# Mutating a nanobody against an actinomycete heme-binding protein

The target is a heme-binding protein from Actinomycetes, possibly a single domain of it: MTALSQALAIVEHVRTSAEESGLRVSCSVVDAQGHEIVTMRMDRATWFTPGIARVKAQTAAALKRDTSALGALREAFPDLLDQVGEQLSFTPTTLSGGVIHASGVAVGVSGAHPDQDVSLAKGAIAHVLDG

The starting nanobody, numbered sequentially and not by an antibody scheme: QVQLVQSGGGLVQAGGSLRLSCAASVRISSLLKMGWYRQAPGKQRELVADIMVGVGANYADSGKGRFTISRDNAKNTVYLQMNRLKPEDTAVYYCHALYLSGGLKEAWGQGTQVTVSS

Co-folded model of the target and the binder:
């Protein structure tokens, strides 16, 4: 399965799972180097959710950690993520919903409650990359 | 440029233990993250465990509960303790570091073979 085919399967899994739960989200998939492969916005997901999903995925890829873990980094070193951001084309986020797989593929979801964003990303990763 | 020199590894029977070491050419307290990846024949390289400044350790599911990552700042060394080894843990293990040096950069160790016989 190609990188694009995997990414399309990931966003489709997020879309269908979110629809089943009555949620409207955006989802972005990036490779281990942080290159965007696909970004999907569900109908009626808020206009800013694709951008937030993209930054979540890019952040997870760049730091090789789930974005939910990076709040502790910001608390311990308040300026470090901004310094990292000066070297990137985006500002890293500590918002939950950026999830990295052991392969380095990263998925960002935005538009639902933080726990739901994470669950959608993890469910799609498990289904497509681990299944 | 940060250099990572690995030691440890080798052949062990299933159920056994190994400790991998990775020495850095700089203070490891100045690195954003250090960790271990592995690559089995015909498979892609995958995360095993890492430790991030201010955040702590993270473990992939494959070794969770059996593997422990730790740091010794005085020796500039990171360790991976692997217990209850299984044949499926057989792989080349690579040390990895993420750091800032005029940009966000990575360094990789040379790799060490771990072979777990049944």
């Amino acid at each position: 399965m190609t990188a694009l085919s995997q990414a399309l399967a990931i966003v489709e899994h997020v879309r269908t799972s979110a629809e089943e739960s009555g949620l409207r989200v955006s989802c972005s998939v990036v490779d281990a180097q942080g290159h965007e492969i696909v970004t999907m916005r569900m109908d009626r997901a808020t206009w800013f959710t694709p951008g937030i999903a993209r930054v979540k995925a890019q952040t997870a890829a760049a730091l090789k950690r789930d974005t939910s873990a990076l709040g502790a980094l910001r608390e311990a070193f308040p300026d470090l993520l901004d310094q990292v951001g000066e070297q990137l084309s985006f500002t890293p986020t500590t918002l939950s919903g950026g999830v990295i797989h052991a392969s380095g593929v990263a998925v960002g979801v935005s538009g639902a409650h933080p726990d739901q964003d994470v669950s959608l990303a993890k469910g799609a990763i498990a289904h497509v990359l681990d299944g | 440029q940060v250099q990572l020199v690995q030691s440890g590894g080798g052949l062990v029977q299933a159920g056994g233990s190994l400790r991998l070491s990775c020495a850095a050419s700089v203070r490891i307290s100045s690195l954003l993250k250090m960790g271990w990846y592995r690559q089995a024949p015909g498979k892609q390289r995958e995360l095993v465990a890492d430790i991030m400044v201010g955040v702590g350790a993270n473990y992939a599911d494959s070794g969770k509960g059996r593997f422990t990552i730790s740091r010794d700042n005085a020796k500039n060394t990171v360790y991976l303790q692997m217990n209850r080894l299984k044949p499926e843990d057989t792989a080349v293990y690579y040390c990895h570091a993420l750091y800032l040096s005029g940009g966000l950069k990575e360094a990789w160790g040379q790799g060490t073979q771990v072979t777990v016989s049944s």

Nothing here was tested in the lab, so all structures and effects on binding are computed predictions.

## Step 1: K33E+M52R+G56W+G103T

In the starting nanobody, our first baseline, K33 in CDR1 lies against target K64. In CDR2, M52 rests on target R65 and L70, and G56 makes a backbone hydrogen bond to target R65. G103 in CDR3 grazes target Q87.

The modelled interface deteriorates sharply, and no reliable pose emerges. An arginine beside target R65 and a bulky ring in place of G56 are both plausible culprits.

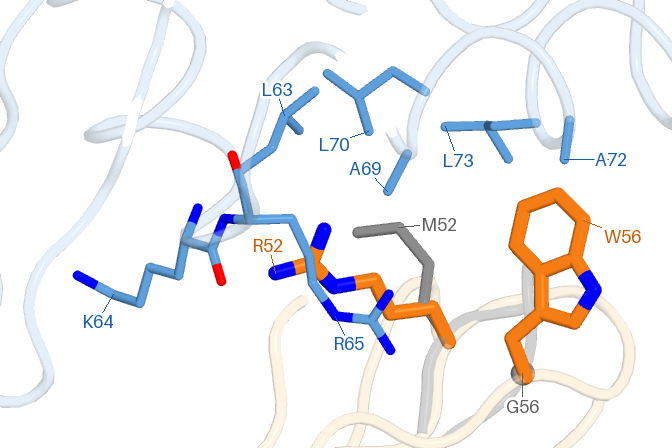
M52R and G56W, overlaid on the earlier pose near target R65 and L70, with old side chains gray, new ones orange and target residues blue. Each close-up shows one of several predicted models, with close polar atoms joined by dashes; only those that persist from model to model count as bonds in the text.

## Step 2: K33W

A large aromatic ring replaces the lysine lying against target K64. The result is a poorer predicted binder.

W33 still contacts target K64 and CDR2 gains some packing, but CDR3 pays: L100 leaves target V84, L104 leaves target A62, and E106 loses its salt bridge to target K64. The ring may be crowding that loop out of place.

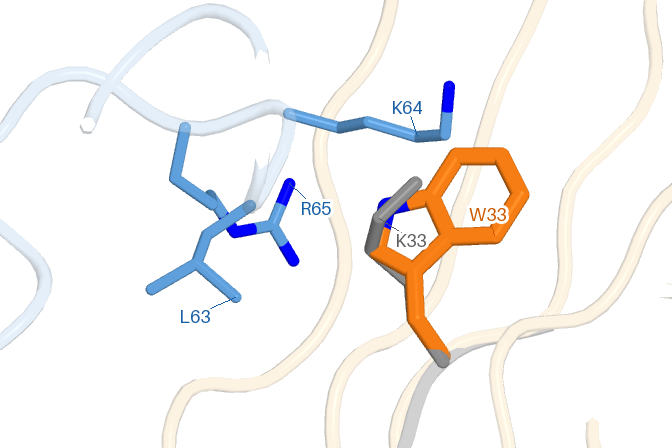
K33W beside target L63, K64 and R65.

## Step 3: A57T

A57 in CDR2 only brushes target R65. With threonine here, predicted binding is essentially unchanged. T57 makes the same glancing contact, so the extra hydroxyl and methyl seem to find little to do. The baseline keeps alanine.

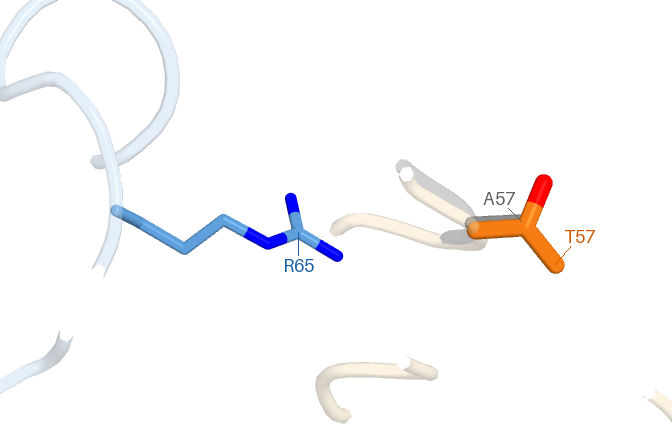
A57T near target R65.

## Step 4: K33D+M34V+V53I+N58E

Besides K33, which meets target K64, this step changes its neighbour M34, which has no stable target contact. In CDR2, V53 sits against target F77 and N58 against target R65.

The combination is expected to reduce affinity. E58 forms a salt bridge with target R65 and I53 stays on target F77, but D33 finds no charged pairing. The binder also loses packing on target A62, K64 and A72, which may outweigh the new bridge.

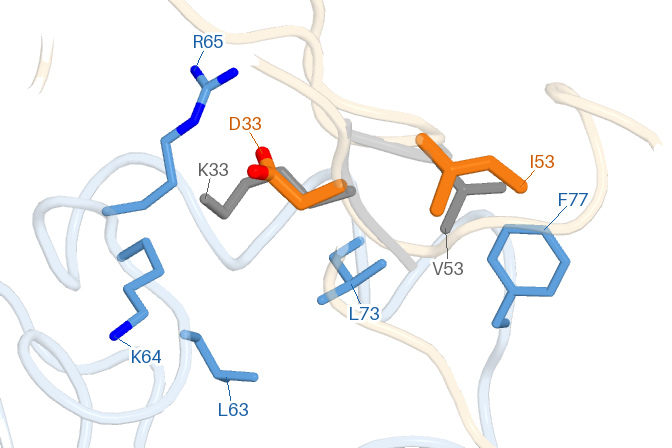
V53I and K33D with target L63, K64, R65, L73 and F77.

## Step 5: K33N

The lysine against target K64 now becomes a short, neutral asparagine. The modelled interface improves, and K33N joins the baseline.

N33 only skims target L63, K64 and R65. The gain comes even though H96 loosens from target K64 and framework D61 approaches the like-charged target D130. The likely benefit is removing a positive charge from a positive patch without adding tryptophan's bulk.

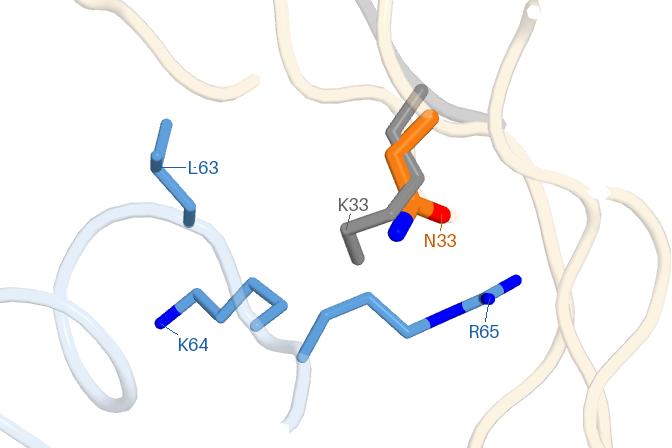
K33N next to target L63, K64 and R65.

## Step 6: L98I

L98 in CDR3 nestles against target L63, and isoleucine moves its branch point closer to the backbone. This is predicted to destabilize the complex.

I98 contacts target K64 instead, L104 comes off target A62, and the salt bridge from E106 to target K64 breaks. The two side chains are similarly hydrophobic, so shape probably decides the matter.

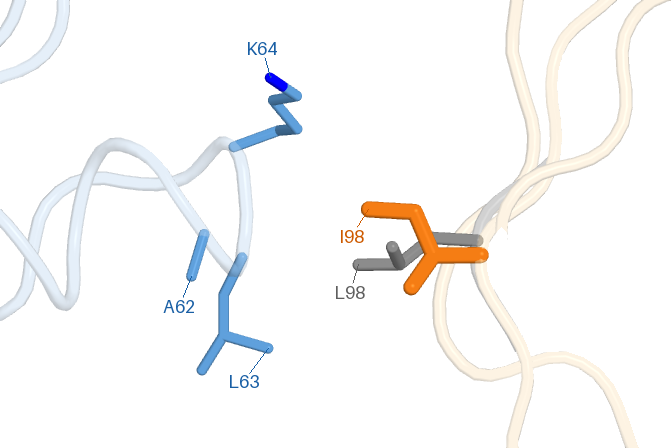
L98I with target A62, L63 and K64.

## Step 7: N33K+G56A+H96D+G102R

N33, lightly touching target residues 63 to 65, returns to lysine, and G56, backbone-bonded to target R65, gains a methyl. In CDR3, H96 grazes target K64 and G102 grazes target Q87.

Predicted affinity falls steeply. The contacts don't explain it: A56 keeps the hydrogen bond, D96 pairs with target K64, and G103 gains a backbone bond to target Q87. Undoing K33N probably contributes, and losing the glycine at 56 may too.

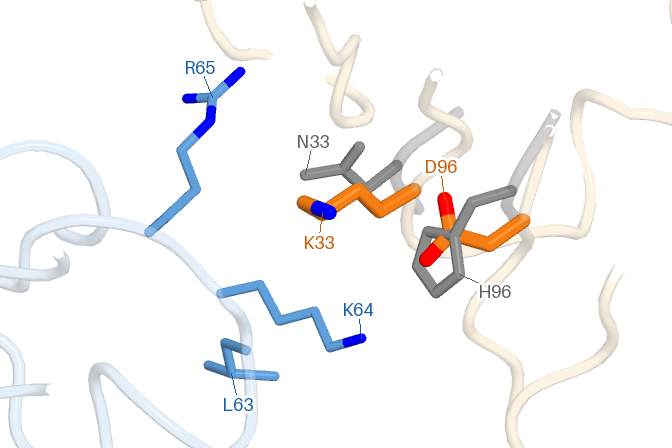
N33K and H96D around target K64 and R65.

## Step 8: L98H+L100A+L104F+E106D

These mutations all fall in CDR3. L98 rests on target L63, L100 on target L80, and L104 on target A62 and L63, while E106 forms the salt bridge with target K64.

This is a far poorer predicted binder, with no trustworthy pose. Reshaping the hydrophobic contacts while shortening the acid likely disturbs too much of the loop's grip at once.

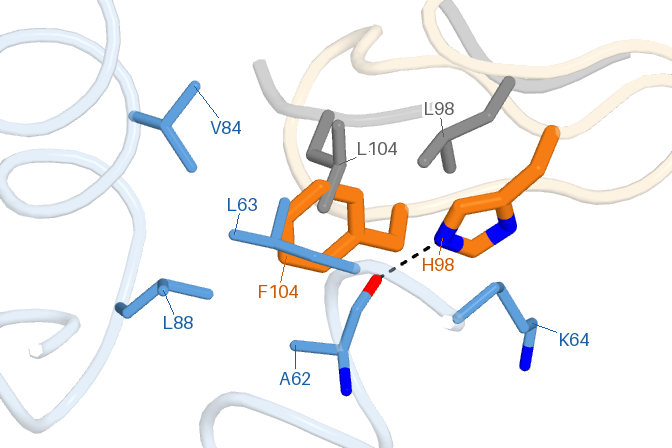
L104F and L98H near target A62, L63, K64 and V84.

## Step 9: D50Q+H96D+L100W+E106Q

D50 in CDR2 and E106 in CDR3 form salt bridges with target R65 and K64, respectively. H96 brushes target K64, and L100 leans on target L80.

The modelled interface deteriorates badly. Q50 hydrogen-bonds to the backbone of target K64 and W100 reaches target Q83 and V84, but both salt bridges are gone and D96 supplies no replacement. Neutralizing the acids that face this basic patch is the likeliest cost.

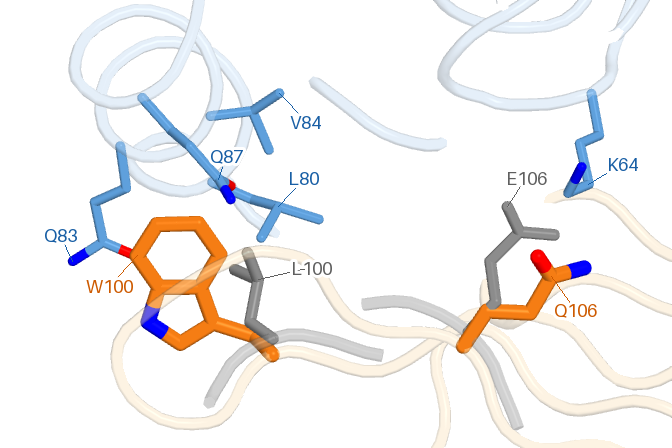
L100W and E106Q with target K64, L80, Q83 and V84.

## Step 10: G102K

G102 in CDR3 makes only slight contact with target Q87. Lysine here is expected to enhance affinity, and it is carried forward alongside K33N.

K102 itself still just grazes target Q87, but neighbouring G103 now makes a backbone hydrogen bond to it. Replacing a flexible glycine may settle the loop into a suitable shape. The same bond appeared with G102R in step 7, where other mutations may have masked any benefit.

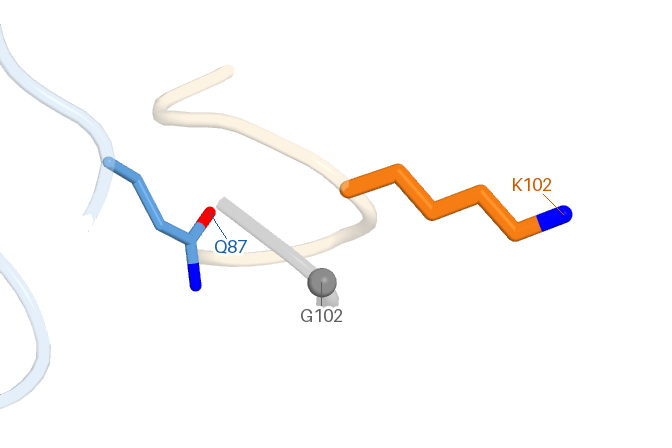
G102K near target Q87.

## Step 11: D50E+G54S+G56N+N58Q

In CDR2, target R65 is held by the D50 salt bridge, the G56 backbone and the N58 side chain. G54 skims target A72, A76 and F77.

The set is predicted to destabilize the complex severely, leaving no dependable pose. Each swap looks mild, but each adds size, and the fit around target R65 may have little room to spare.

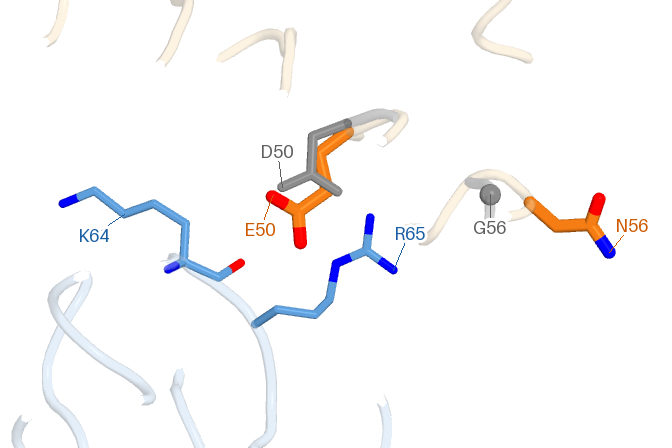
D50E and G56N, overlaid on the earlier pose beside target K64 and R65.

## Step 12: H96R+L98Y+S101Y+L104T

In this baseline's CDR3, H96 contacts target K64, L98 target L63 and L104 target A62, while S101 brushes target Q87.

A much poorer predicted binder results, and it cannot be placed with confidence. Arginine would bring positive charge toward target K64, and both leucines give way to more polar residues. Either could be responsible.

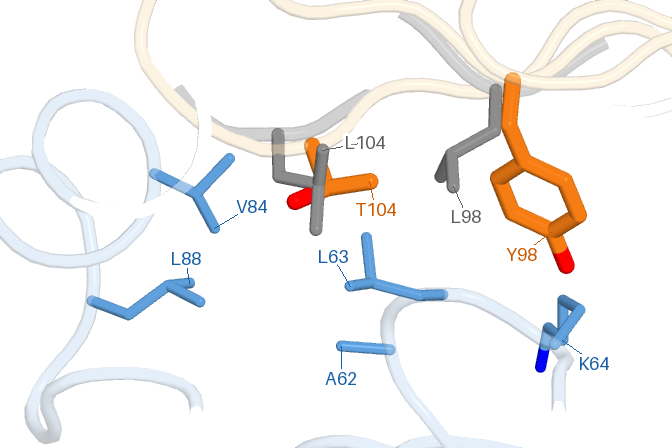
L98Y and L104T near target A62, L63, K64 and V84.

## Step 13: G54H+V55I+G56R+L98M

G54 skims target A72, A76 and F77, and V55 lies on target A72 and L73. G56 bonds to target R65 through its backbone, and L98 meets target L63.

Affinity is expected to drop substantially. H54 and R56 make no lasting contact, I55 keeps only target A72, and M52 slips off target L63 and L70. Although L32, M98 and L100 gain packing, the enlarged CDR2 seems unable to sit as before.

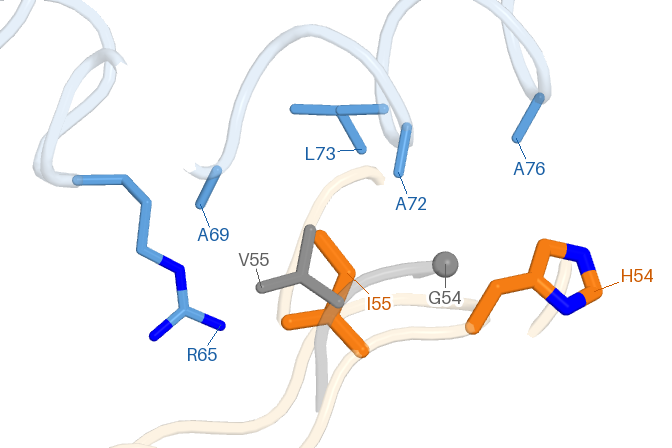
V55I and G54H near target A72, L73 and A76, with the old binder overlaid on the new pose.

## Step 14: V53I

V53, resting on target F77, grows by one carbon. The modelled interface is about as good as before. I53 also reaches target L73, so this hydrophobic spot appears to accept the extra bulk without rewarding it. Valine stays in the baseline.

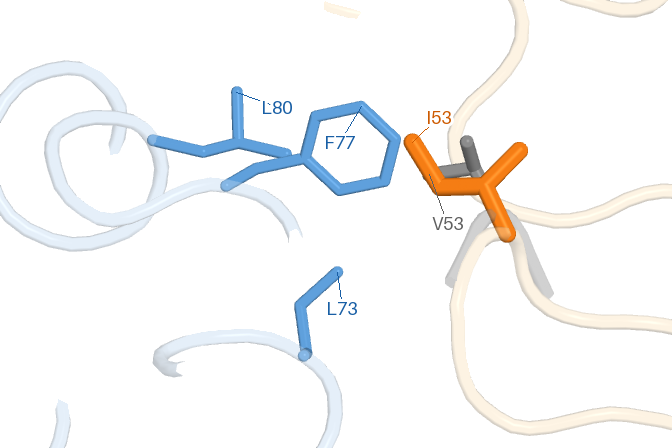
V53I with target L73, F77 and L80.

## Step 15: G56R

This time G56, with its backbone bond to target R65, is changed alone. The mutation is predicted to destabilize the complex strongly.

The hydrogen bond survives, so the contacts offer no explanation. Repulsion from target R65 is possible, but variants carrying tryptophan, alanine or asparagine here also fared badly, albeit with other mutations. The loop may need a backbone conformation that only glycine adopts easily.

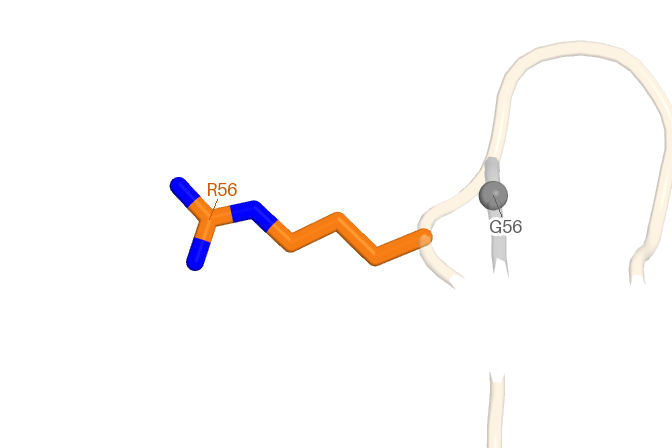
G56R, with no target residue close enough to be drawn.

## Step 16: N33E+G54E+N58W+G103Y

N33 lightly touches target residues 63 to 65, and G54 skims target A72, A76 and F77. N58 lies on target R65, and the G103 backbone bonds to target Q87.

The modelled interface deteriorates markedly. E54 settles on target A76 and F77, W58 on target R65 and A102, and Y103 on target Q87. However, E33 loses touch with the target, and V55 leaves target A72 and L73. A charge pressed against a nonpolar surface at 54 may be part of the cost.

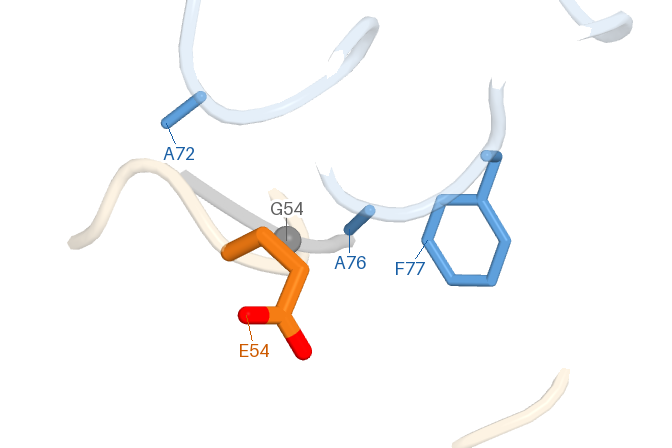
G54E beside target A72, A76 and F77.

## Step 17: D50T+V53P+G56I+S101N

D50 and G56 engage target R65 by salt bridge and backbone bond, V53 rests on target F77, and S101 grazes target Q87.

Together, the mutations are expected to reduce affinity greatly. P53 and I56 keep their predecessors' contacts, but T50 cannot form the salt bridge, and E106 loses its own to target K64. Those losses, along with replacing G56, probably outweigh small gains by L32 and N33.

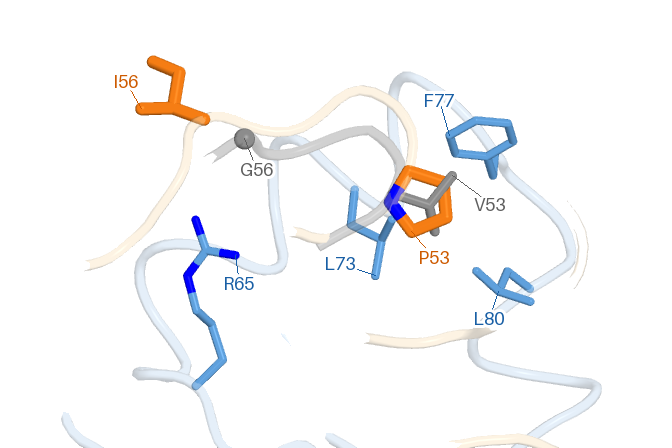
V53P and G56I with target R65, L73, F77 and L80.

## Step 18: V53I+G54A+A57T+L100F

In CDR2, V53 sits on target F77, G54 skims target A72, A76 and F77, and A57 brushes target R65. In CDR3, L100 contacts target V84.

This variant is a better predicted binder and becomes the baseline. F100 spreads across target L80, Q83 and V84. L104 adds packing on target L63 and takes over from G103 in bonding to target Q87, while V55 releases target A72 and L73 and A54 touches only lightly.

V53I and A57T each made little difference alone, which points toward the phenylalanine covering more of the target helix. Still, neither L100F nor G54A was tried by itself, so the credit belongs to the set.

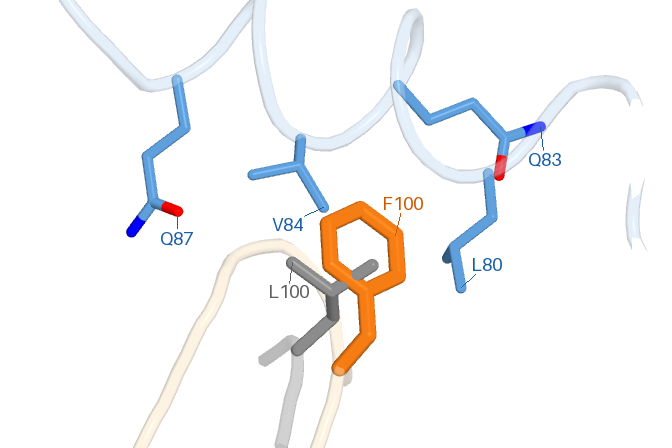
L100F with target L80, Q83, V84 and Q87.

## What the predictions favor

The best design carries K33N+V53I+G54A+A57T+L100F+G102K and is a far better predicted binder than the start, with a confidently modelled interface.

Its sequence: QVQLVQSGGGLVQAGGSLRLSCAASVRISSLLNMGWYRQAPGKQRELVADIMIAVGTNYADSGKGRFTISRDNAKNTVYLQMNRLKPEDTAVYYCHALYFSKGLKEAWGQGTQVTVSS

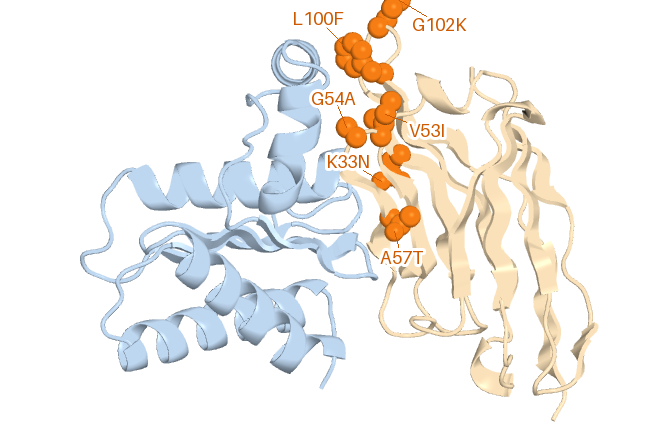
The final complex, with the target pale blue, the binder pale orange and side chains that differ from the start as orange spheres.

At target K64 and R65, the predictions favor the binder's acids E106 and D50, with N58 alongside and a small, neutral asparagine at 33. Extra acids did not rescue any variant that carried them.

The target's nonpolar surfaces call for well-fitted hydrophobic side chains. The binder places M52 on target L63 and L70, valine or isoleucine at 53 on target F77, and L98 and L104 around target L63. L32 meets target L80, and F100 spans target L80 to V84. Backbone bonds complete the interface, from G56 to target R65, framework L47 to target A102, and CDR3 to target Q87, the last apparently helped by K102.

The predictions argue against replacing G56, putting lysine or tryptophan at 33, or trading L98 for isoleucine. More tentatively, because the evidence comes from combined mutations, they discourage removing the D50 and E106 salt bridges or placing large or charged residues at 54.